# Mutating a minibinder against a PadR family regulator

The target is a transcription regulator PadR N-terminal domain-containing protein from Hyphomicrobiales.

Target sequence, possibly one domain of the protein: MEDKHNGSQTSSSRRMLDSDELGLLLLLLIEGSDPRHGYDLIKEIKRRSGETYAPSSGIVYPRLALMMDQDLLQSSAPDVQKRAYHLTEQGMRHLEEHRDEAQGVLARIEALRFRGANVSAGPVGRAMQNLKTALGQQLAGDPPRELQLDVAEIIDEAVRKIERL

Starting minibinder: SLSEEDRREAMEIALTVAREKAGELGLEGFRSELRYLAKEHGEKFREPFEYLARNADYYYAKYRQ

Predicted complex (target, then binder):
């Protein structure tokens, strides 16, 4: 059993997105530009993240094939490296049914610009790092539920104020 | 259960992925990544990635110019 193993590198730390989230993000990106090749999708995710994250081809290509098996995507060529992906009617409907979730996934990817090497590049990045530190200190160990709810309320209010700007 | 076409496609994808990973990782990382991918994508991809992992030395050398 190697869950969160010494090598948490194997599953959770390698994957920011679970497979359903990745699928919705891929549908959203393919809808936004036609045609889309697999490398283009990986590069677009990397670009949107401020160069801080790119899913592995070992995650993306099998997922795209499985989505074709599910009739969410179709392709114009048999060669994996030359495939351009298009949404099917069923893919469009699936995306529409989950559009808010898909856009939330994209927003999380785009928010990565405020992590890592760019933290000190601007005031928002600095504020986010300060928030992360405070969360780590306050929620360490096994925090009481009431504390968790209080912290969540503070964050939710900040989000609401940001969305109104 | 898997059709012949499905098995061919899965192997083609697995080889494409392996070719890329050999350029990005060292041998032990390459082997470990292939084992991980065998468990990640369900039955269609399990055997192709397991096969590549069992033969990682060969594919690593082949794809690493």

All structures and changes in binding described here come from a computational model that evaluates predicted interfaces, and none is measured.

## The three binder helices

The first candidate puts Gly29Glu into the starting design, which serves as the parent until something outranks it. Binder Gly29 sits in helix 2 and has no steady contact with the target. Predicted affinity is lower, and the mutation is dropped. The model cannot place this candidate on the target with confidence, so no contacts are available to explain the result.

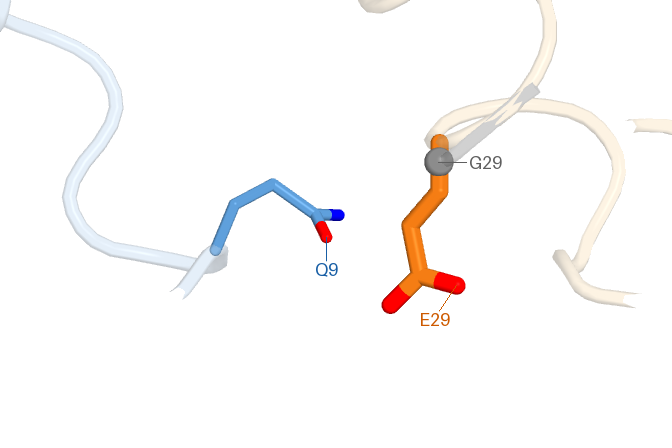
Gly29Glu near target Gln9, with the old residue in gray, the new one in orange and target residues in blue. Throughout, dashed lines are the polar contacts of just the one model drawn; only those that persist from model to model count as bonds in the text.

Thr16Phe and Phe45Tyr come as a pair. Binder Thr16, in helix 1, rests against target Tyr61 and Gln81, while binder Phe45, in helix 3, lies on target Pro62 and Leu66. The pair underperforms in silico, and its placement is uncertain. A ring may be too large at position 16, or a hydroxyl may be unwelcome on the nonpolar patch under position 45. The two effects cannot be separated.

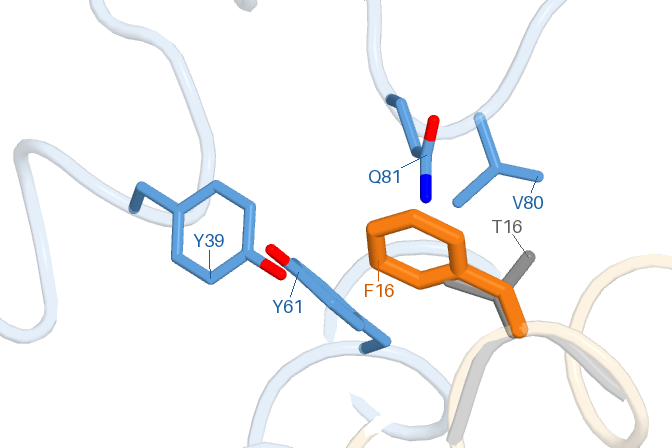
Thr16Phe overlaid on the parent's pose, with target Tyr39, Tyr61, Val80 and Gln81.

Asp6Gln changes a helix 1 residue whose negative charge lies close to that of target Asp69. Computed binding goes up by a large margin, and this candidate becomes the parent. Gln6 only grazes Asp69, and binder Lys44 gains a contact with target Leu66. The benefit probably comes from relieving repulsion, since a neutral amide stays polar without pushing against the target's carboxylate.

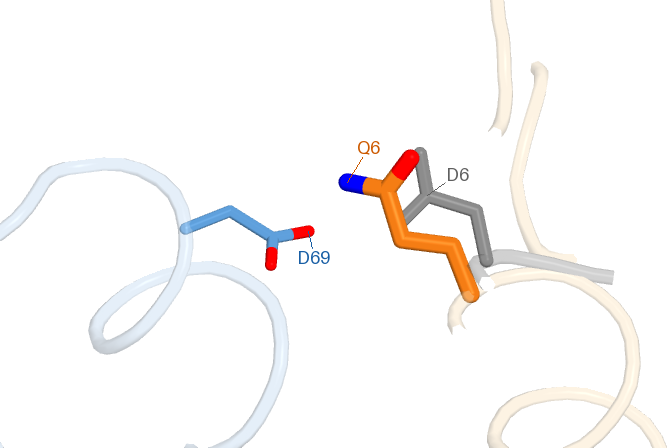
Asp6Gln beside target Asp69.

Val17Glu replaces a helix 1 side chain that sits against target Gly58. This candidate is a far poorer predicted binder, with no reliable docked position. Glycine offers an open patch that a small nonpolar group can cover closely. A carboxylate there would probably lose water without finding a positive partner.

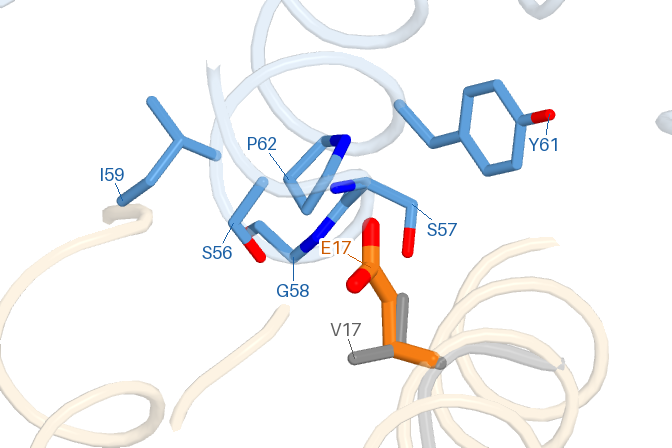
Val17Glu overlaid on the parent's pose, with target Ser57, Gly58, Ile59 and Tyr61.

Gly29Glu is next applied to the parent carrying Gln6, where binder Gly29 still has no steady target contact. It ranks better and is carried forward. Glu29 makes no lasting contact either, but binder Glu12 gains a hydrogen bond to the backbone of target Val80, and binder Glu40 now touches target Ile59. Glutamate generally favors a helix more than glycine does, yet the same mutation ranked worse in the starting design. Its effect appears to be indirect and dependent on background, and the contacts do not explain the reversal.

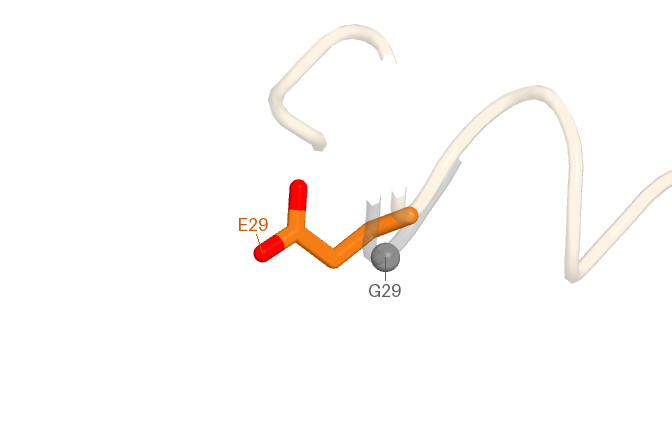
Gly29Glu, with no target residue near enough to be drawn.

## Helix 1 along target Ser57, Tyr61 and Val80

Glu20Val alters the helix 1 residue that hydrogen bonds to target Ser57. Predicted affinity is much lower, and the model finds no convincing arrangement for the complex. Valine is short and cannot accept a hydrogen bond, so the likely cost is the loss of a polar anchor.

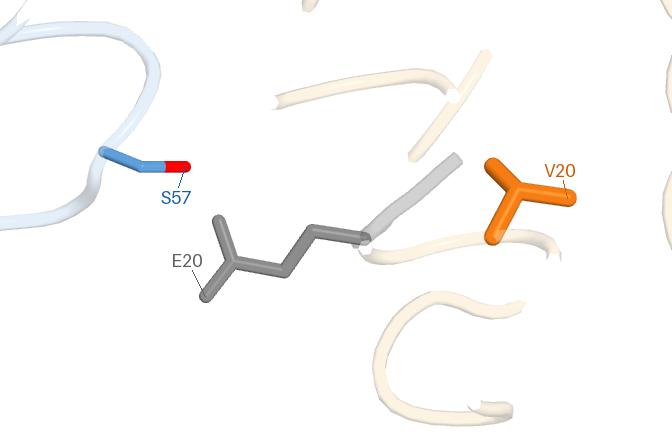
Glu20Val overlaid on the parent's pose, next to target Ser57.

Ile13Val and Thr16Val act on neighboring turns of helix 1. Binder Ile13 fits against target Tyr61, Pro62 and Val80, and binder Thr16 touches Tyr61. Computed binding is essentially unchanged, so the parent stays. Val13 keeps the same partners, while Val16 meets Tyr61, Val80 and Gln81. Both mutations preserve a side chain that branches close to the backbone, which may be why the surface accepts them together.

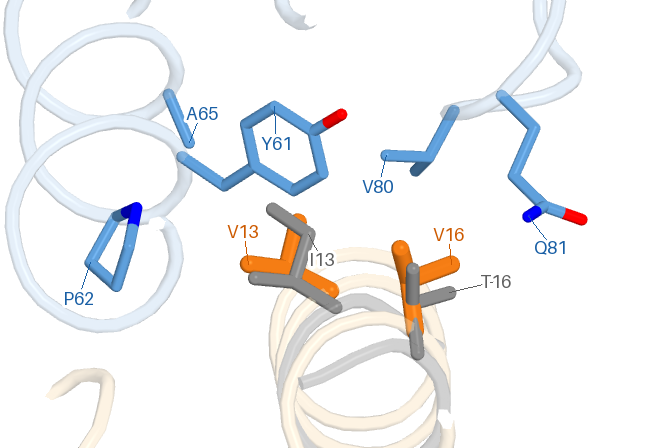
Ile13Val and Thr16Val with target Tyr61, Pro62, Val80 and Gln81.

Gln6Tyr and Glu12Trp bring aromatic rings to helix 1. In the current parent, binder Gln6 hydrogen bonds to target Asp69. Binder Glu12 touches target Val80 and hydrogen bonds to its backbone, while lying near the like charge of target Asp79. The candidate ranks worse. Tyr6 merely brushes Asp69, Trp12 lies on target Pro78 and Asp79, and binder Glu9 loses its packing against target Arg83. The new ring contacts apparently do not repay the lost hydrogen bonds, though neither mutation can be blamed individually.

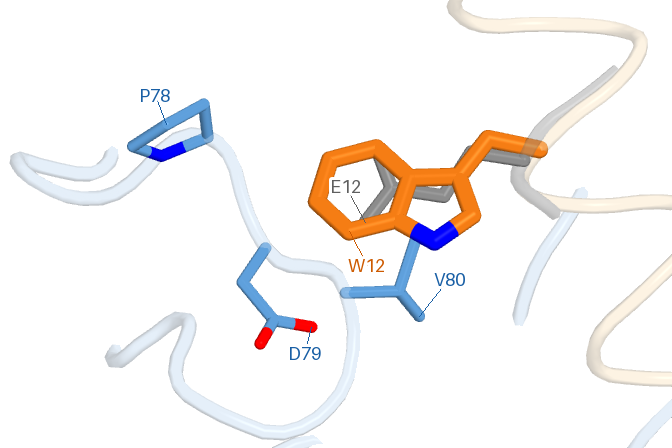
Glu12Trp with target Pro78, Asp79 and Val80.

The next candidate combines Ile13Val with His41Asn. Binder Ile13 contacts target Tyr61, Pro62 and Val80. Binder His41, in helix 2, hydrogen bonds to the backbone of target Gly58 and leans on Ile59 and Pro62. The combination outperforms the parent in silico, and both mutations are kept.

Val13 retains its partners, and Asn41 keeps the backbone hydrogen bond and the Pro62 contact while releasing Ile59. Binder Leu37 now reaches that Ile59, and binder Thr16 reaches target Val80. Binder Glu12 loses both its hydrogen bond and its proximity to target Asp79, and binder Glu9 no longer packs against target Arg83. Smaller side chains may let the helices settle more snugly. Ile13Val gave no gain alongside Thr16Val, which hints at a role for Asn41, but neither mutation is tested alone.

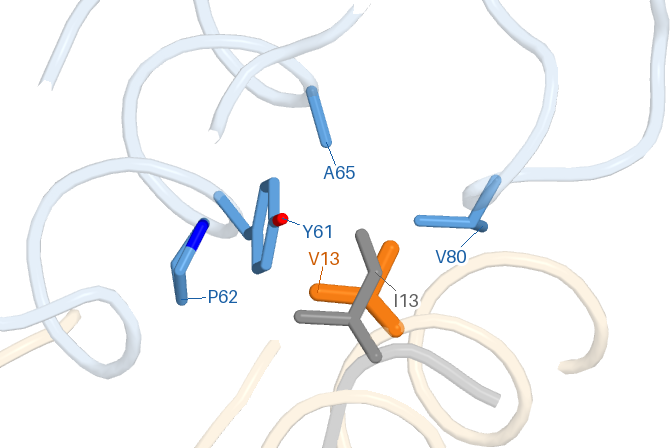
Ile13Val with target Tyr61, Pro62, Ala65 and Val80.

## Polar contacts at target Ser57, Gly58 and Arg15

Glu20Leu and Asn41Trp each replace a hydrogen bonding residue. Binder Glu20 now bonds to both Ser57 and Tyr61 of the target, while binder Asn41 bonds to the Gly58 backbone and touches Pro62. Computed binding goes down sharply, and no dependable pose emerges. Leucine cannot make glutamate's bonds, and tryptophan may be too bulky so near the target backbone. Either could account for the drop.

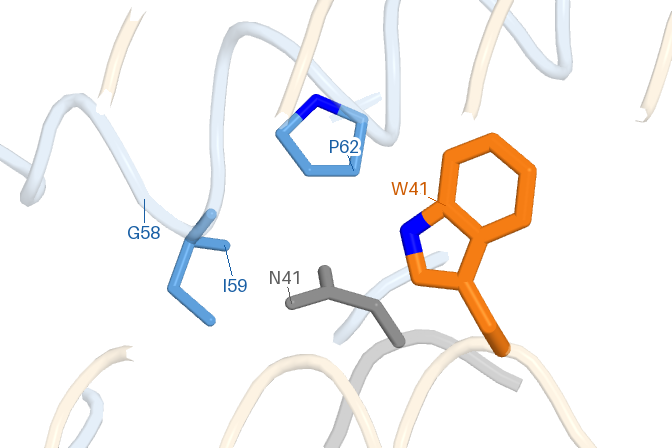
Asn41Trp overlaid on the parent's pose, with target Gly58, Ile59 and Pro62.

Glu20Phe is paired with Glu40Arg. Binder Glu20 bonds to target Ser57 and Tyr61, and binder Glu40, in helix 2, forms a salt bridge with target Arg15. The result is a much poorer predicted binder whose position on the target is unresolved. Arg40 would set a positive charge beside another. Every nonpolar replacement of Glu20 has also accompanied a large loss, although only valine is tested by itself.

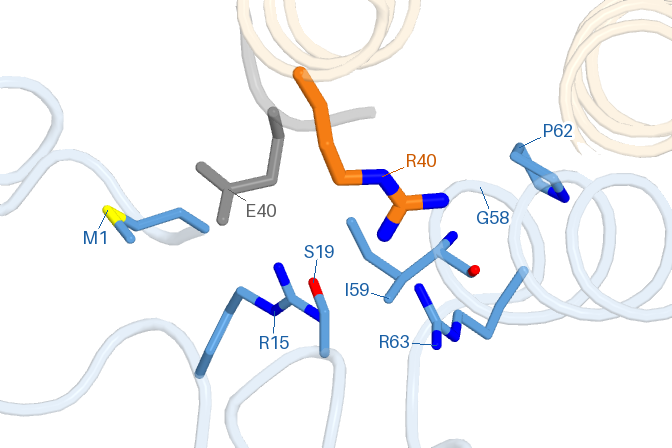
Glu40Arg overlaid on the parent's pose, with target Arg15, Ile59, Pro62 and Arg63.

Glu40Asn changes only the binder's salt bridge partner for target Arg15. Predicted affinity is lower. Asn40 loses the bridge and makes just a glancing contact with target Ile59. Being shorter and neutral, it probably lacks both the reach and the attraction that suit glutamate here.

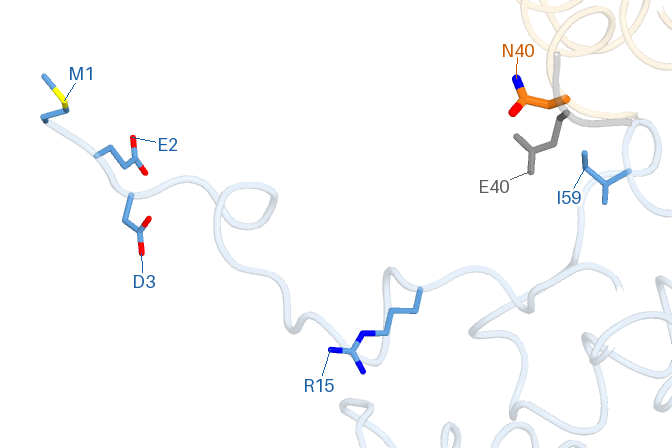
Glu40Asn with target Arg15 and Ile59.

## Helix 1 from target Val80 to Ser56

Val13Leu enlarges the binder residue seated on target Tyr61, Pro62 and Val80. It underperforms the parent in silico. Leu13 keeps all those partners, but binder Thr16 loses Tyr61 and Val80, and binder Val17 loses Tyr61. Isoleucine, which is the same size, allowed Thr16 to touch Tyr61, so shape is the likelier cause. Leucine branches farther from the backbone and may prop the helix away from the target.

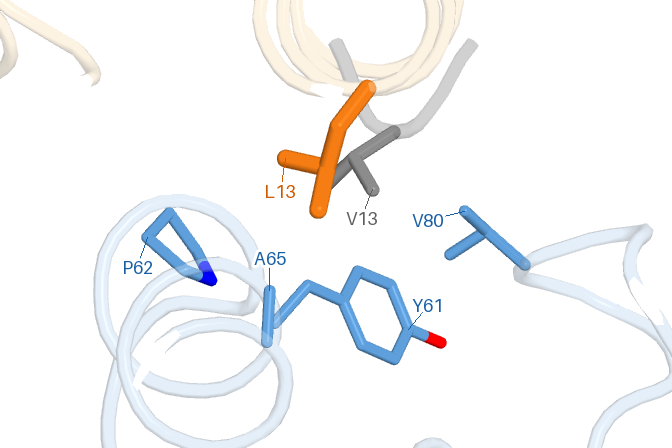
Val13Leu with target Tyr61, Pro62, Ala65 and Val80.

Ser1Gly and Thr16Val are introduced together. Binder Ser1 lies in the terminal loop without a steady target contact, and binder Thr16 touches target Tyr61, Val80 and Gln81. The candidate ranks about level with the parent and is not adopted. Gly1 stays uninvolved and Val16 keeps the same partners. Binder Phe45 gains target Ala65, while binder Glu20 loses its bond to Tyr61. Position 16 seems to depend more on compact shape than on a hydroxyl.

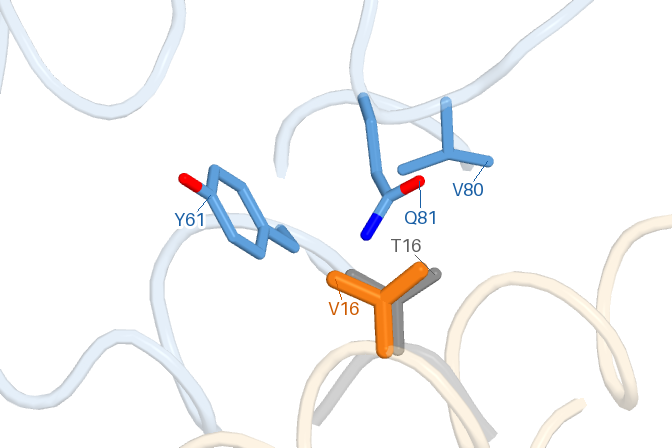
Thr16Val with target Tyr61, Val80 and Gln81.

Lys21Arg swaps the helix 1 residue that hydrogen bonds to target Ser56. Computed binding holds roughly steady, and Lys21 is retained. Arg21 only skims Ser56 and Ser57, while binder Val17 picks up a contact with Ser57. The lysine's hydrogen bond may be worth little, or the new contacts may offset its loss.

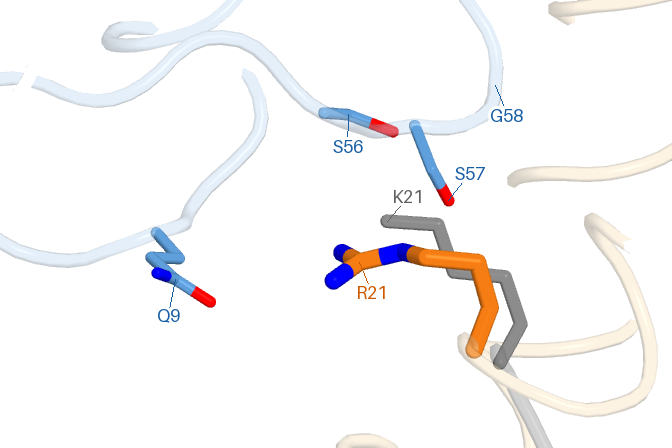
Lys21Arg with target Ser56, Ser57 and Gly58.

## Helix 2 at target Arg14, Gly58 and Ile59

Glu33Asn and Tyr36Trp change the helix 2 residues that engage target Arg14. Binder Glu33 forms a salt bridge with it, and binder Tyr36 lies against it. The candidate ranks far worse. Asn33 has only a faint contact with target Asn6, and Trp36 rests on target Ile59 instead. Binder Glu12 also returns to target Val80, near the like charge of Asp79. Losing the hold on Arg14 is a plausible cause, though each mutation's share is unknown.

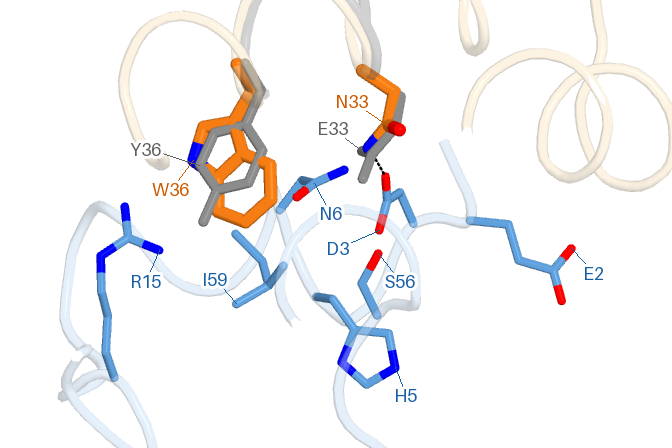
Glu33Asn and Tyr36Trp with target Asn6, Arg15, Ser56 and Ile59.

Leu37Gly removes the binder side chain that covers target Gly58 and Ile59. Predicted affinity is far lower. Gly37 hardly reaches Gly58, and helix 1 contacts shift as well: binder Val13 loses target Val80, binder Glu12 approaches Val80 and Asp79, and binder Val17 meets Ser57. The mutation probably leaves a gap in the interface, and glycine may also loosen helix 2.

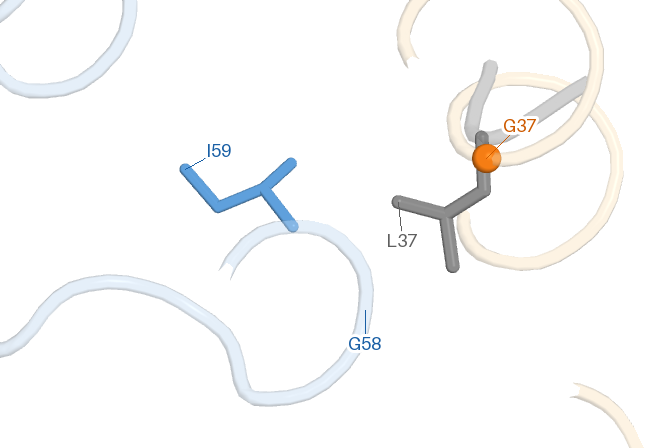
Leu37Gly with target Gly58 and Ile59.

Leu37Tyr puts a ring in place of that same leucine over target Gly58 and Ile59. Computed binding is about the same, and the parent stands. Tyr37 keeps both contacts, extends to target Ser56 and hydrogen bonds to it, while binder Tyr36 gains Ile59. Together with the glycine result, this suggests that the site needs filling but can accept different shapes. An added hydrogen bond need not improve the prediction.

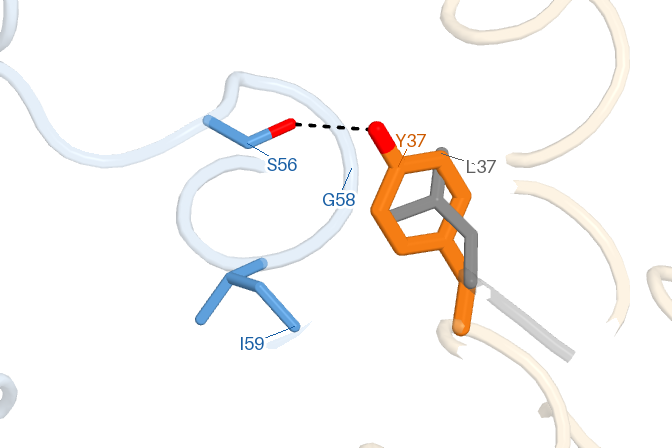
Leu37Tyr with target Ser56, Gly58 and Ile59.

## The assembled interface

The best design overall carries Asp6Gln, Ile13Val, Gly29Glu and His41Asn. It is a far better predicted binder than the starting design, and its interface is modelled with confidence.

Final sequence: SLSEEQRREAMEVALTVAREKAGELGLEEFRSELRYLAKENGEKFREPFEYLARNADYYYAKYRQ

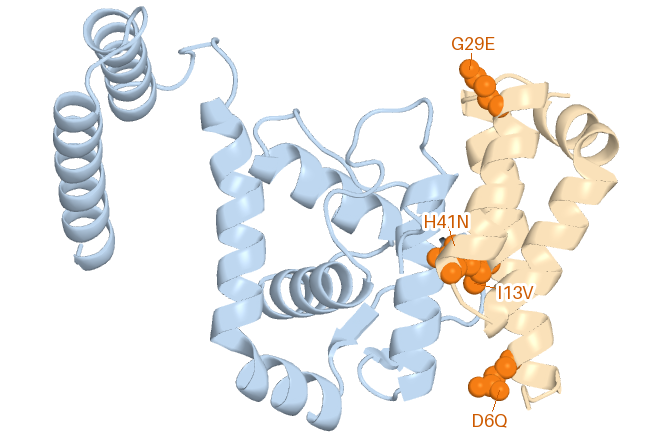
The whole final complex, with the target in pale blue, the binder in pale orange and side chains that differ from the start as orange spheres.

The predictions favor a close, mostly nonpolar fit over the target helix that carries Gly58, Ile59, Tyr61, Pro62 and Leu66. Binder position 13 suits valine or isoleucine, position 16 threonine or valine, and position 17 its small nonpolar valine. Position 37 needs a substantial side chain such as leucine or tyrosine. Binder Phe45 and Phe49 complete the cover over target Pro62, although neither is tested in isolation.

Around this core, the predictions favor matched polar partners. Binder Glu20 hydrogen bonds to target Ser57 and Tyr61, and the compact Asn41 bonds to the Gly58 backbone. Binder Glu33 and Tyr36 hold target Arg14, and binder Glu40 pairs with Arg15. Salt bridges from binder Glu9 to target Arg83 and from binder Lys44 to target Asp69 persist but are never mutated. A neutral glutamine is preferred to aspartate at position 6, near Asp69, while the benefit of Glu29 depends on its background.

The predictions argue against a carboxylate at position 6 or 17, a nonpolar residue at 20, leucine at 13, glycine at 37 and giving up the acids that face the target's Arg14 and Arg15. Large rings at positions 12, 16 and 41 also warrant caution, though each appears only alongside another mutation.